Reshaping a minibinder against a Caulobacter mRNA interferase

A phenylalanine near the end of the target chain marked the site, its ring carried on a helix facing a 71-residue minibinder. The target was an mRNA interferase from Caulobacter sp. BK020.

Target sequence: MVTGGDVARGEVWLANFDPTIGREIQKTRPCVIVSPNELNTTVRTLLVVPMTTKGWVTSFRVPVVFNGKDGLLVPDQMRSIDRRRLRKKLGALAADELETLLGVVRTIFET

Starting binder: SEEEEEEEEEEEIYGKRWLRKRRKLGRIARRFKRTDNKEEVLKELIEFLNQVSPEIAKELIEMFPILIHML

Backbone model:
């Protein structure tokens, strides 16, 4: 059984996402865990920010280079997901990238 | 391709629709942390949840305790 102890804030995971609207096709996408570790060990639900190779670059999205490829973190598309939807750990963000992302995430909830 | 463009548009629409709801939830969470009157804020949360579809409400309910720890 996979526990919350195997999941940490800042890690990048491949995950299955529920269809967004009206039962569209379920998607498997990379995403960053942004929920606090205190909860990641005890609660089934995680907050994640998807990563994409396409989409509009805006001031509230974070360009990154991950595993040698350009990507874009899209906090405005943040989801809550059950940890059982995680499929494969791909790595983790650098500390500065994570701090930038978390700052943007907090801003989304204020504005 | 047309399919990829359609998927991108659907994700952007989803993001915009949920963004406003997430912002409101965040304001409620921040007040919950600051207030001496937790019951009043929880009543506000319940009223908000009654204004959205059950699917959206479920996600917001799951998100709320996480936001309290994050914000």
């Amino acid at each position: 059984m996979v526990t919350g102890g195997d999941v940490a804030r800042g890690e990048v995971w491949l995950a299955n996402f529920d269809p967004t609207i009206g039962r569209e096709i379920q998607k498997t996408r990379p995403c960053v865990i942004v929920s606090p570790n205190e909860l990641n060990t005890t609660v089934r639900t995680l907050l994640v920010v998807p990563m994409t190779t396409k989409g509009w670059v805006t001031s509230f999205r974070v360009p990154v280079v991950f595993n040698g490829k350009d990507g874009l973190l899209v906090p405005d598309q943040m989801r809550s997901i059950d940890r059982r939807r995680l499929r494969k750990k791909l790595g983790a963000l650098a500390a500065d990238e994570l701090e930038t992302l978390l700052g943007v995430v907090r801003t989304i909830f204020e504005t | 391709s047309e399919e990829e463009e359609e998927e991108e548009e659907e994700e952007e629409i989803y993001g915009k629709r949920w963004l406003r709801k997430r912002r409101k939830l965040g304001r409620i969470a921040r007040r919950f942390k600051r207030t001496d009157n937790k019951e009043e804020v929880l009543k506000e949360l319940i009223e908000f949840l009654n204004q959205v579809s059950p699917e959206i409400a479920k996600e917001l309910i799951e998100m709320f305790p996480i936001l309290i720890h994050m914000l």

Every structure and every verdict on binding here was computed, and none was tested by experiment. Each trial began from the template, the best design so far. Throughout, replaced residues are the binder's, and the partners they touched are the target's.

The first trial put methionine in place of Ile13, arginine in place of Glu59, phenylalanine in place of Pro65 and tyrosine in place of His69. On helix 3, Glu59 had hydrogen-bonded to Ser80, and His69 had rested against Pro36 and Leu39. With these replacements, predicted affinity stayed where it was. Arginine paired with Asp18 but gave up Ser80, and tyrosine kept only Leu39, so gains perhaps offset losses.

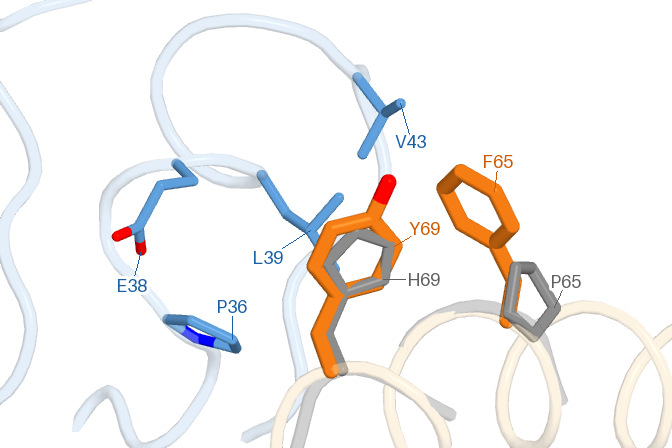
Tyrosine in place of His69 and phenylalanine in place of Pro65 (old gray, new orange), near target Pro36, Leu39 and Val43 (blue). Only one of the repeated predictions is pictured each time, with dashes for its possible hydrogen bonds; a bond that most other predictions lack is treated as absent in the text.

Next came serine in place of Glu4, tyrosine in place of Leu19 and glutamate in place of Leu71, which had leaned on Phe109. Next to the template, this variant was predicted to bind worse. No reliable pose emerged, though a charge beside that ring may have been unwelcome.

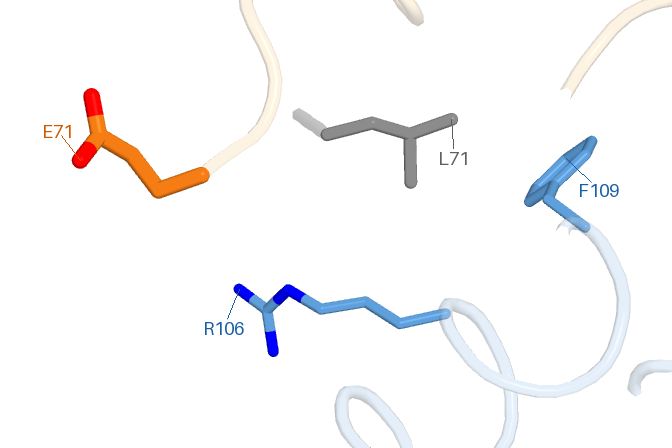
Glutamate in place of Leu71, overlaid on the template pose near target Phe109.

The third trial put leucine in place of Glu10, histidine in place of Arg17 and isoleucine in place of Met70, which had touched Pro36. The expected effect on affinity was detrimental. The binder could not be placed reliably, leaving the cause open.

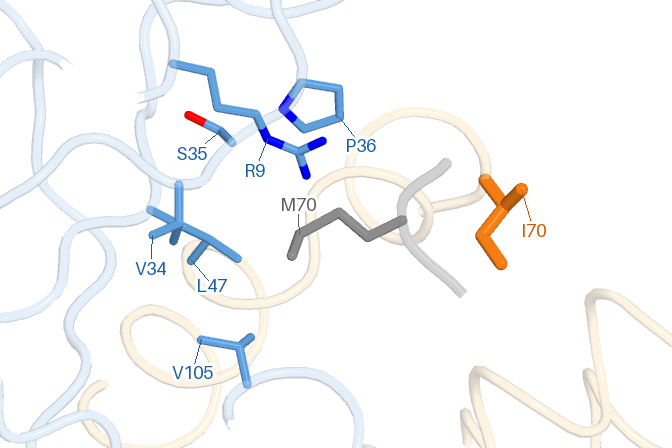
Isoleucine in place of Met70, overlaid on the template pose near target Pro36.

Then came phenylalanine in place of Ile13, isoleucine in place of Arg17 and asparagine in place of Glu59, the partner of Ser80. Per the model, these probably did not alter affinity. Asparagine added hydrogen bonds to Ser80, but helix 1 lost salt bridges to Arg29 and Arg61, possibly cancelling the gain.

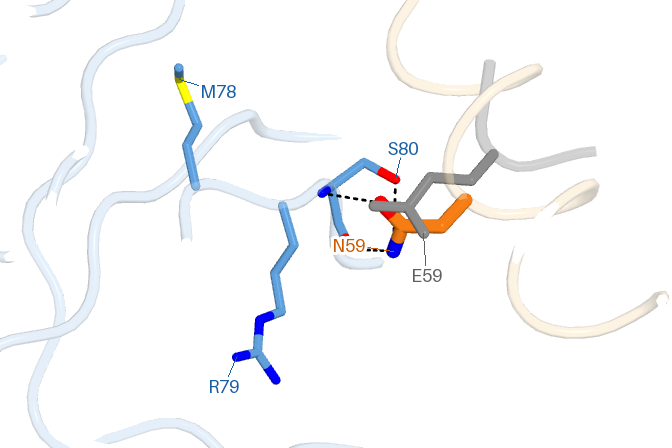
Asparagine in place of Glu59, beside target Arg79 and Ser80.

The fifth trial put aspartate in place of Glu11, glutamate in place of Arg23, valine in place of Ile66 and arginine in place of Leu67. Ile66 had nestled among Ser35, Leu39, Thr45 and Leu47, and Leu67 against Phe109. Predicted affinity fell, with no dependable pose. Shrinking one hydrophobic contact and charging another could explain it.

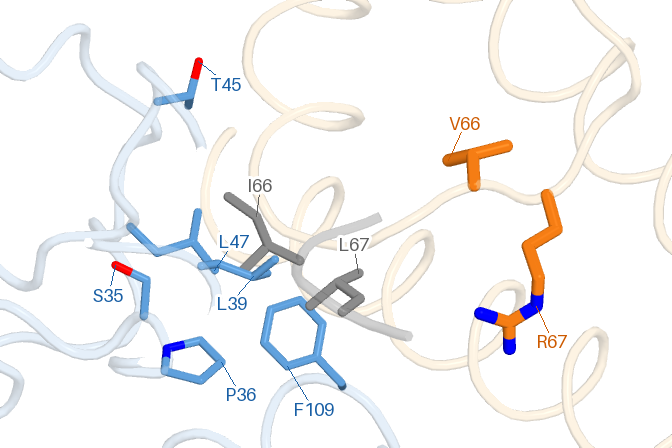
Binder replacements Val66 and Arg67, overlaid on the template pose near target Leu47 and Phe109.

Next were alanine in place of Glu11, glutamine in place of Glu12, histidine in place of Tyr14 and phenylalanine in place of Glu59. The originals had made polar contacts with Arg29, Arg61, Arg79 and Ser80, respectively. The variant was predicted to bind about as well as the template. Phenylalanine lay across Leu47 and Met78 through Ser80, perhaps making up for the lost salt bridges.

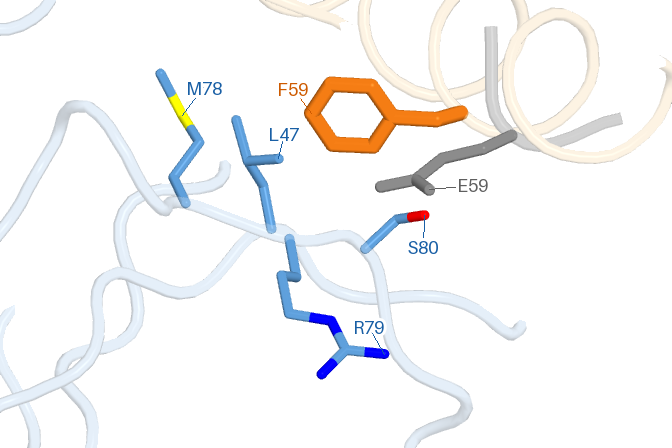
Phenylalanine in place of Glu59, beside target Leu47, Met78 and Arg79.

The seventh trial put tryptophan in place of Arg17, phenylalanine in place of Arg23, and tyrosine in place of both Ile66 and Leu67, whose partners included Leu47 and Phe109. The computed effect was detrimental, and the pose uncertain. The added rings may have crowded the interface.

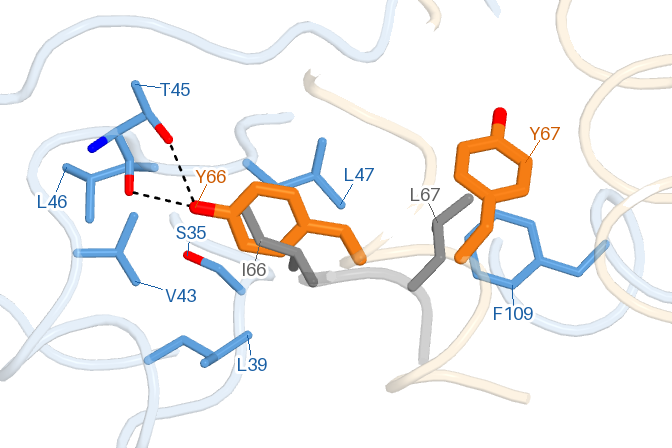
Tyrosines in place of Ile66 and Leu67, near target Leu39, Leu47 and Phe109.

Still on the starting design came serine in place of Gly15, phenylalanine in place of Arg22, valine in place of Leu67 and tyrosine in place of His69. On helix 1, Gly15 had grazed Asp76, and Arg22 had hydrogen-bonded to the backbone of Asp76 and Met78. Per the model, affinity probably rose greatly, and this variant became the template.

The new phenylalanine settled against Asp76, Met78, Ile108 and Phe109, and serine hydrogen-bonded to Asp76. Valine kept Phe109, while tyrosine covered Pro36, Glu38 and Leu39. A ring plausibly suited the largely nonpolar surroundings of position 22 better than a charge, which is costly to bury, but no single replacement could claim the gain.

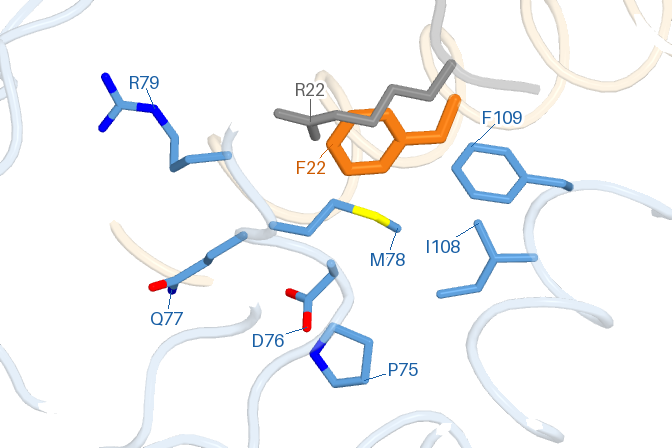
Phenylalanine in place of Arg22, among target Asp76, Met78, Ile108 and Phe109.

The ninth trial put valine in place of Leu19, alanine in place of Gly26 and aspartate in place of Glu59. Leu19 had touched Phe60, Asp76 and Ile108, and Glu59 had paired with Arg79. Predicted affinity fell sharply, without a trustworthy pose. The two shortened side chains may have failed to reach their partners.

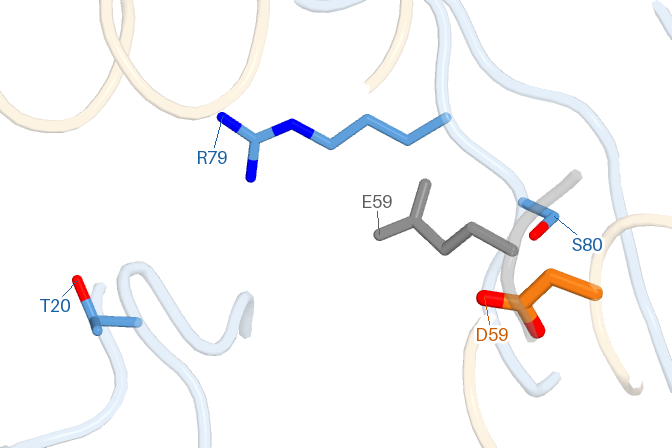
Aspartate in place of Glu59, near target Arg79 and Ser80.

Then came lysine in place of Glu12, alanine in place of Gly26 and serine in place of Glu55, neighbors of Trp56, Phe109 and Ile21, respectively. This variant was predicted to bind worse than the template. Lysine kept Trp56 and alanine met Phe109, but serine lost Ile21. That loss, or extra bulk at position 26, may have mattered.

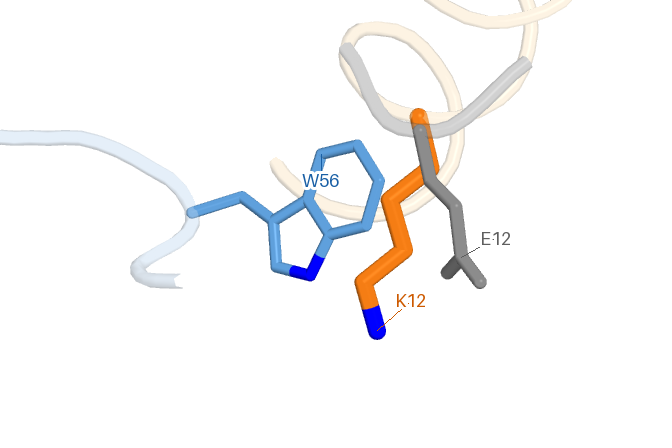
Lysine in place of Glu12, beside target Trp56.

The next trial put lysine in place of Phe22, methionine in place of Glu55, and asparagine in place of both Met63 and Leu71. Phe22 and Leu71 had shared Phe109, while Met63 had touched Leu47, Met78 and Arg79. The expected effect was severely detrimental. No pose was convincing, plausibly because three hydrophobic contacts had turned polar.

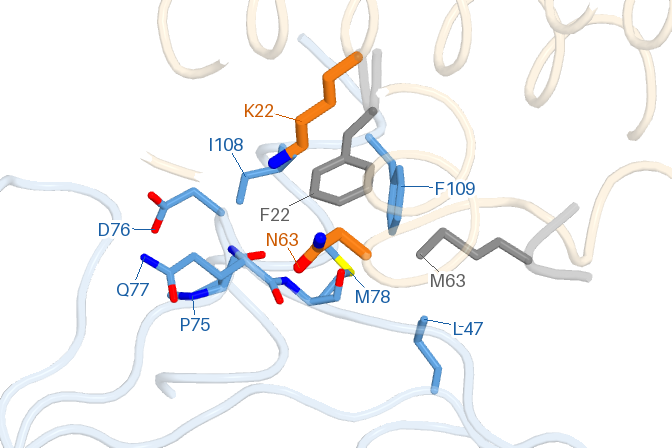
Binder replacements Lys22 and Asn63, overlaid on the template pose near target Leu47, Met78 and Phe109.

Next were isoleucine in place of Arg23, histidine in place of Arg30, tryptophan in place of Ile56 and asparagine in place of Tyr69. The arginines had held the target's tail, Phe109 through Thr111, and Tyr69 the patch around Pro36. Per the model, affinity probably dropped steeply. With the pose unresolved, weakened contact at either site was only a guess.

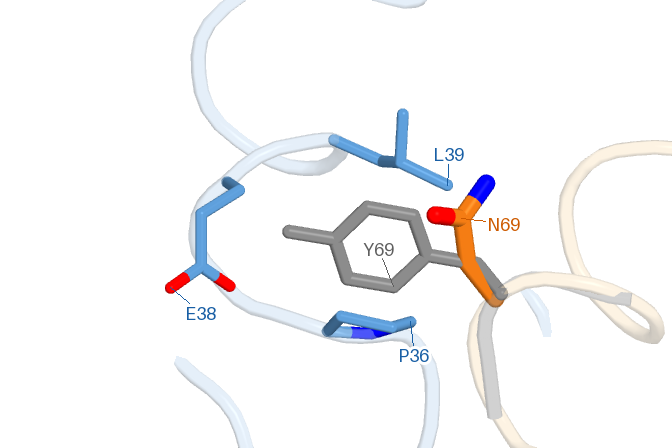
Asparagine in place of Tyr69, near target Pro36, Glu38 and Leu39.

The thirteenth trial changed those tail contacts again, with leucine in place of Arg23 and valine in place of Arg30, plus methionine in place of Glu55. Predicted affinity fell a long way. The binder shifted, leucine and valine merely brushed the target, and binder Ser15 lost its hydrogen bond to Asp76. The long arginines may have kept helix 1 aligned.

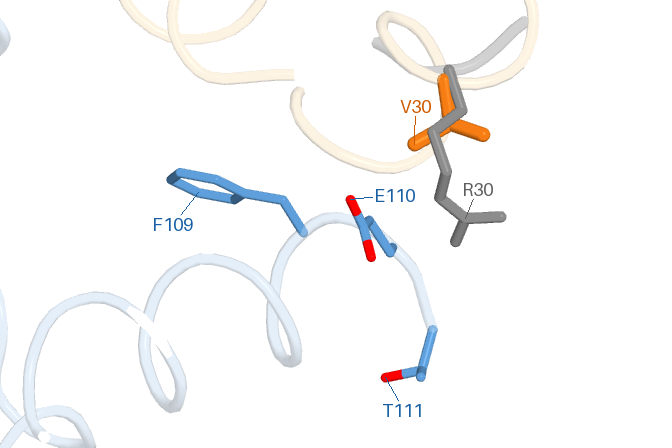
Valine in place of Arg30, near target Phe109, Glu110 and Thr111.

Then came leucine in place of both Tyr14 and Ile66, and lysine in place of Arg27. Only Ile66 had made firm contact, with Ser35, Leu39 and Leu47. The variant was predicted to bind about equally well, and the template stayed. Binder Leu66 retained Leu39 and Leu47, suggesting that a similarly sized side chain sufficed.

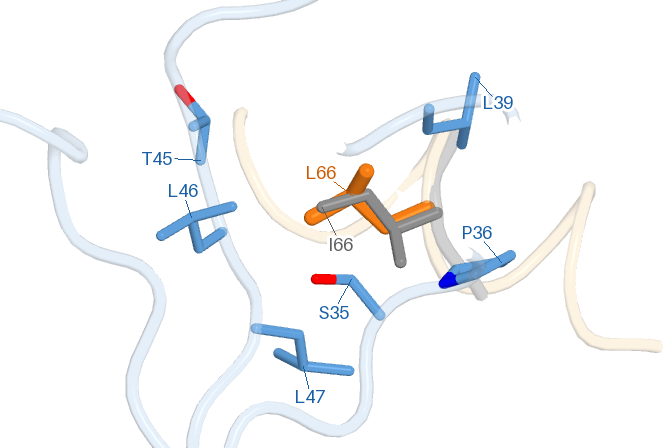
Leucine in place of Ile66, beside target Leu39 and Leu47.

The fifteenth trial put arginine in place of Glu12, asparagine in place of Glu59 and serine in place of Glu62. These glutamates had engaged Trp56, Arg79 and Ser80. The predicted effect on affinity was beneficial, and all three replacements entered the template.

Arginine stayed on Trp56, now joined by binder Glu8 and Glu11. Asparagine hydrogen-bonded to both the backbone and side chain of Ser80, which the new serine only skimmed. An amide can both donate and accept hydrogen bonds, which probably suited this strand. Yet it had brought no net gain in the fourth trial, so the credit belonged to the combination.

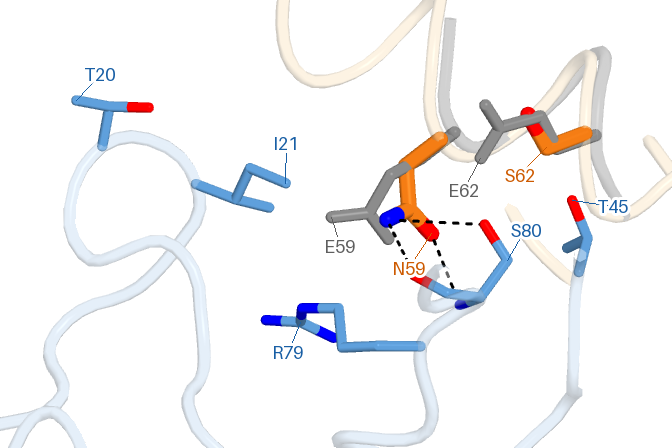
Binder replacements Asn59 and Ser62, near target Ile21, Arg79 and Ser80.

Next came alanine in place of Glu10, methionine in place of Ile56 and valine in place of Ile66. The first two had made glancing contacts, while Ile66 had occupied its pocket by Leu47. Per the model, these probably lowered affinity. Valine missed Thr45 and binder Asn59 lost hydrogen bonds to Ser80, so an underfilled pocket may have unsettled helix 3.

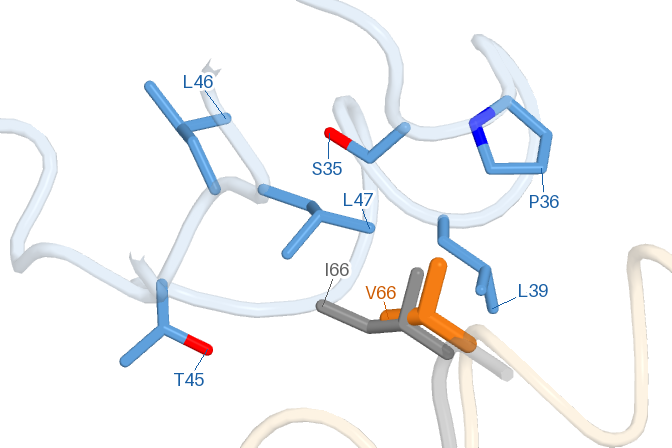
Valine in place of Ile66, among target Leu39, Thr45 and Leu47.

The next trial put aspartate in place of Glu10, arginine in place of Leu19, leucine in place of Glu55 and tyrosine in place of Pro65. Only Leu19 had been closely engaged, with Phe60, Asp76 and Ile108. Predicted affinity fell. Although leucine met Thr20 and tyrosine reached Leu39, arginine lost Ile108, which likely preferred a nonpolar neighbor.

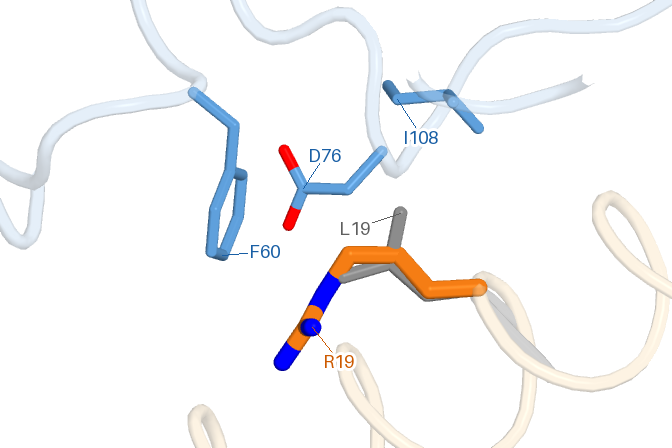
Arginine in place of Leu19, near target Phe60, Asp76 and Ile108.

Then came lysine in place of Phe22, asparagine in place of Gly26, leucine in place of Asn59 and glutamine in place of Ile66. The old contacts had included Phe109, Ser80 and Leu47. This variant was predicted to bind far worse than the template. It found no credible pose, perhaps because polar groups again faced hydrophobic surfaces.

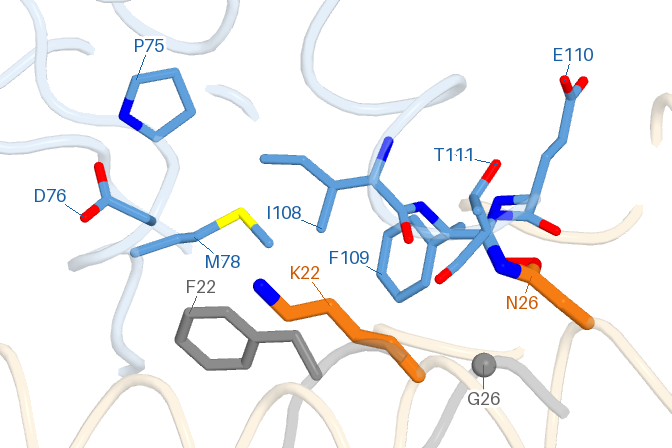
Binder replacements Lys22 and Asn26, near target Met78, Ile108 and Phe109.

The nineteenth trial put glutamine in place of Leu19, aspartate in place of Glu55, alanine in place of Ser62 and phenylalanine in place of Ile66. Leu19 and Ile66 had covered the patches around Ile108 and Leu47. The expected effect was strongly detrimental. Glutamine kept only Phe60, phenylalanine added Leu46, and binder Tyr14 and Trp18 lost Arg79. Polarity at 19 or bulk at 66 could have been responsible.

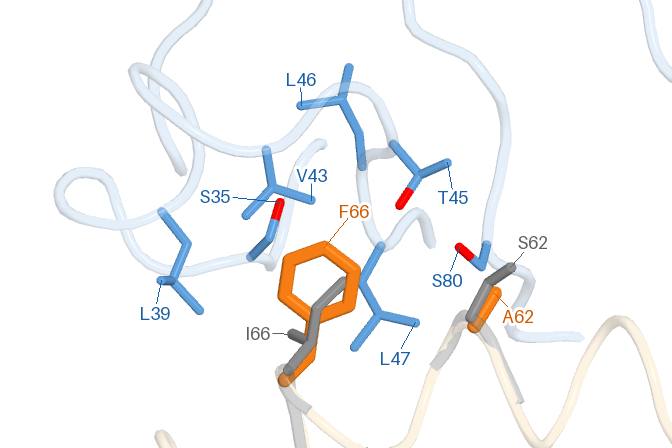
Binder replacements Phe66 and Ala62, near target Thr45, Leu47 and Ser80.

The best design overall came from the fifteenth trial and was predicted to bind far better than the start. It carried Arg12, Ser15, Phe22, Asn59, Ser62, Val67 and Tyr69.

Final binder: SEEEEEEEEEERIYSKRWLRKFRKLGRIARRFKRTDNKEEVLKELIEFLNQVSPEIAKNLISMFPIVIYML

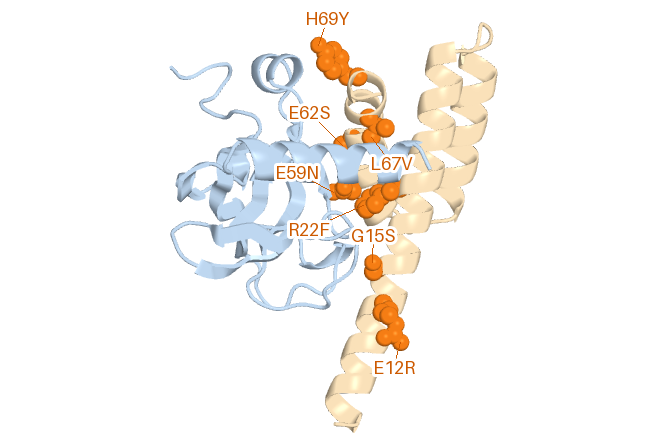
The final complex, with the target pale blue, the binder pale orange and side chains changed from the start as orange spheres.

So what did this target want? On binder helix 1, the predictions favored a ring at 22 against Met78, Ile108 and Phe109, leucine at 19 against Phe60 and Ile108, a small hydrogen-bond donor at 15 for Asp76, and arginines at 23 and 30 along the target's tail. On helix 3, they favored an amide at 59 for Ser80, isoleucine or leucine at 66, and tyrosine at 69, with nonpolar side chains at 63, 67, 70 and the terminal 71.

Because replacements always came in groups, each preference remained an inference. The variants predicted to bind worse pointed to what to avoid: polar or charged groups at the hydrophobic contacts, anything larger than glycine at 26, loss of the arginines facing the tail, and a smaller or aromatic side chain at 66.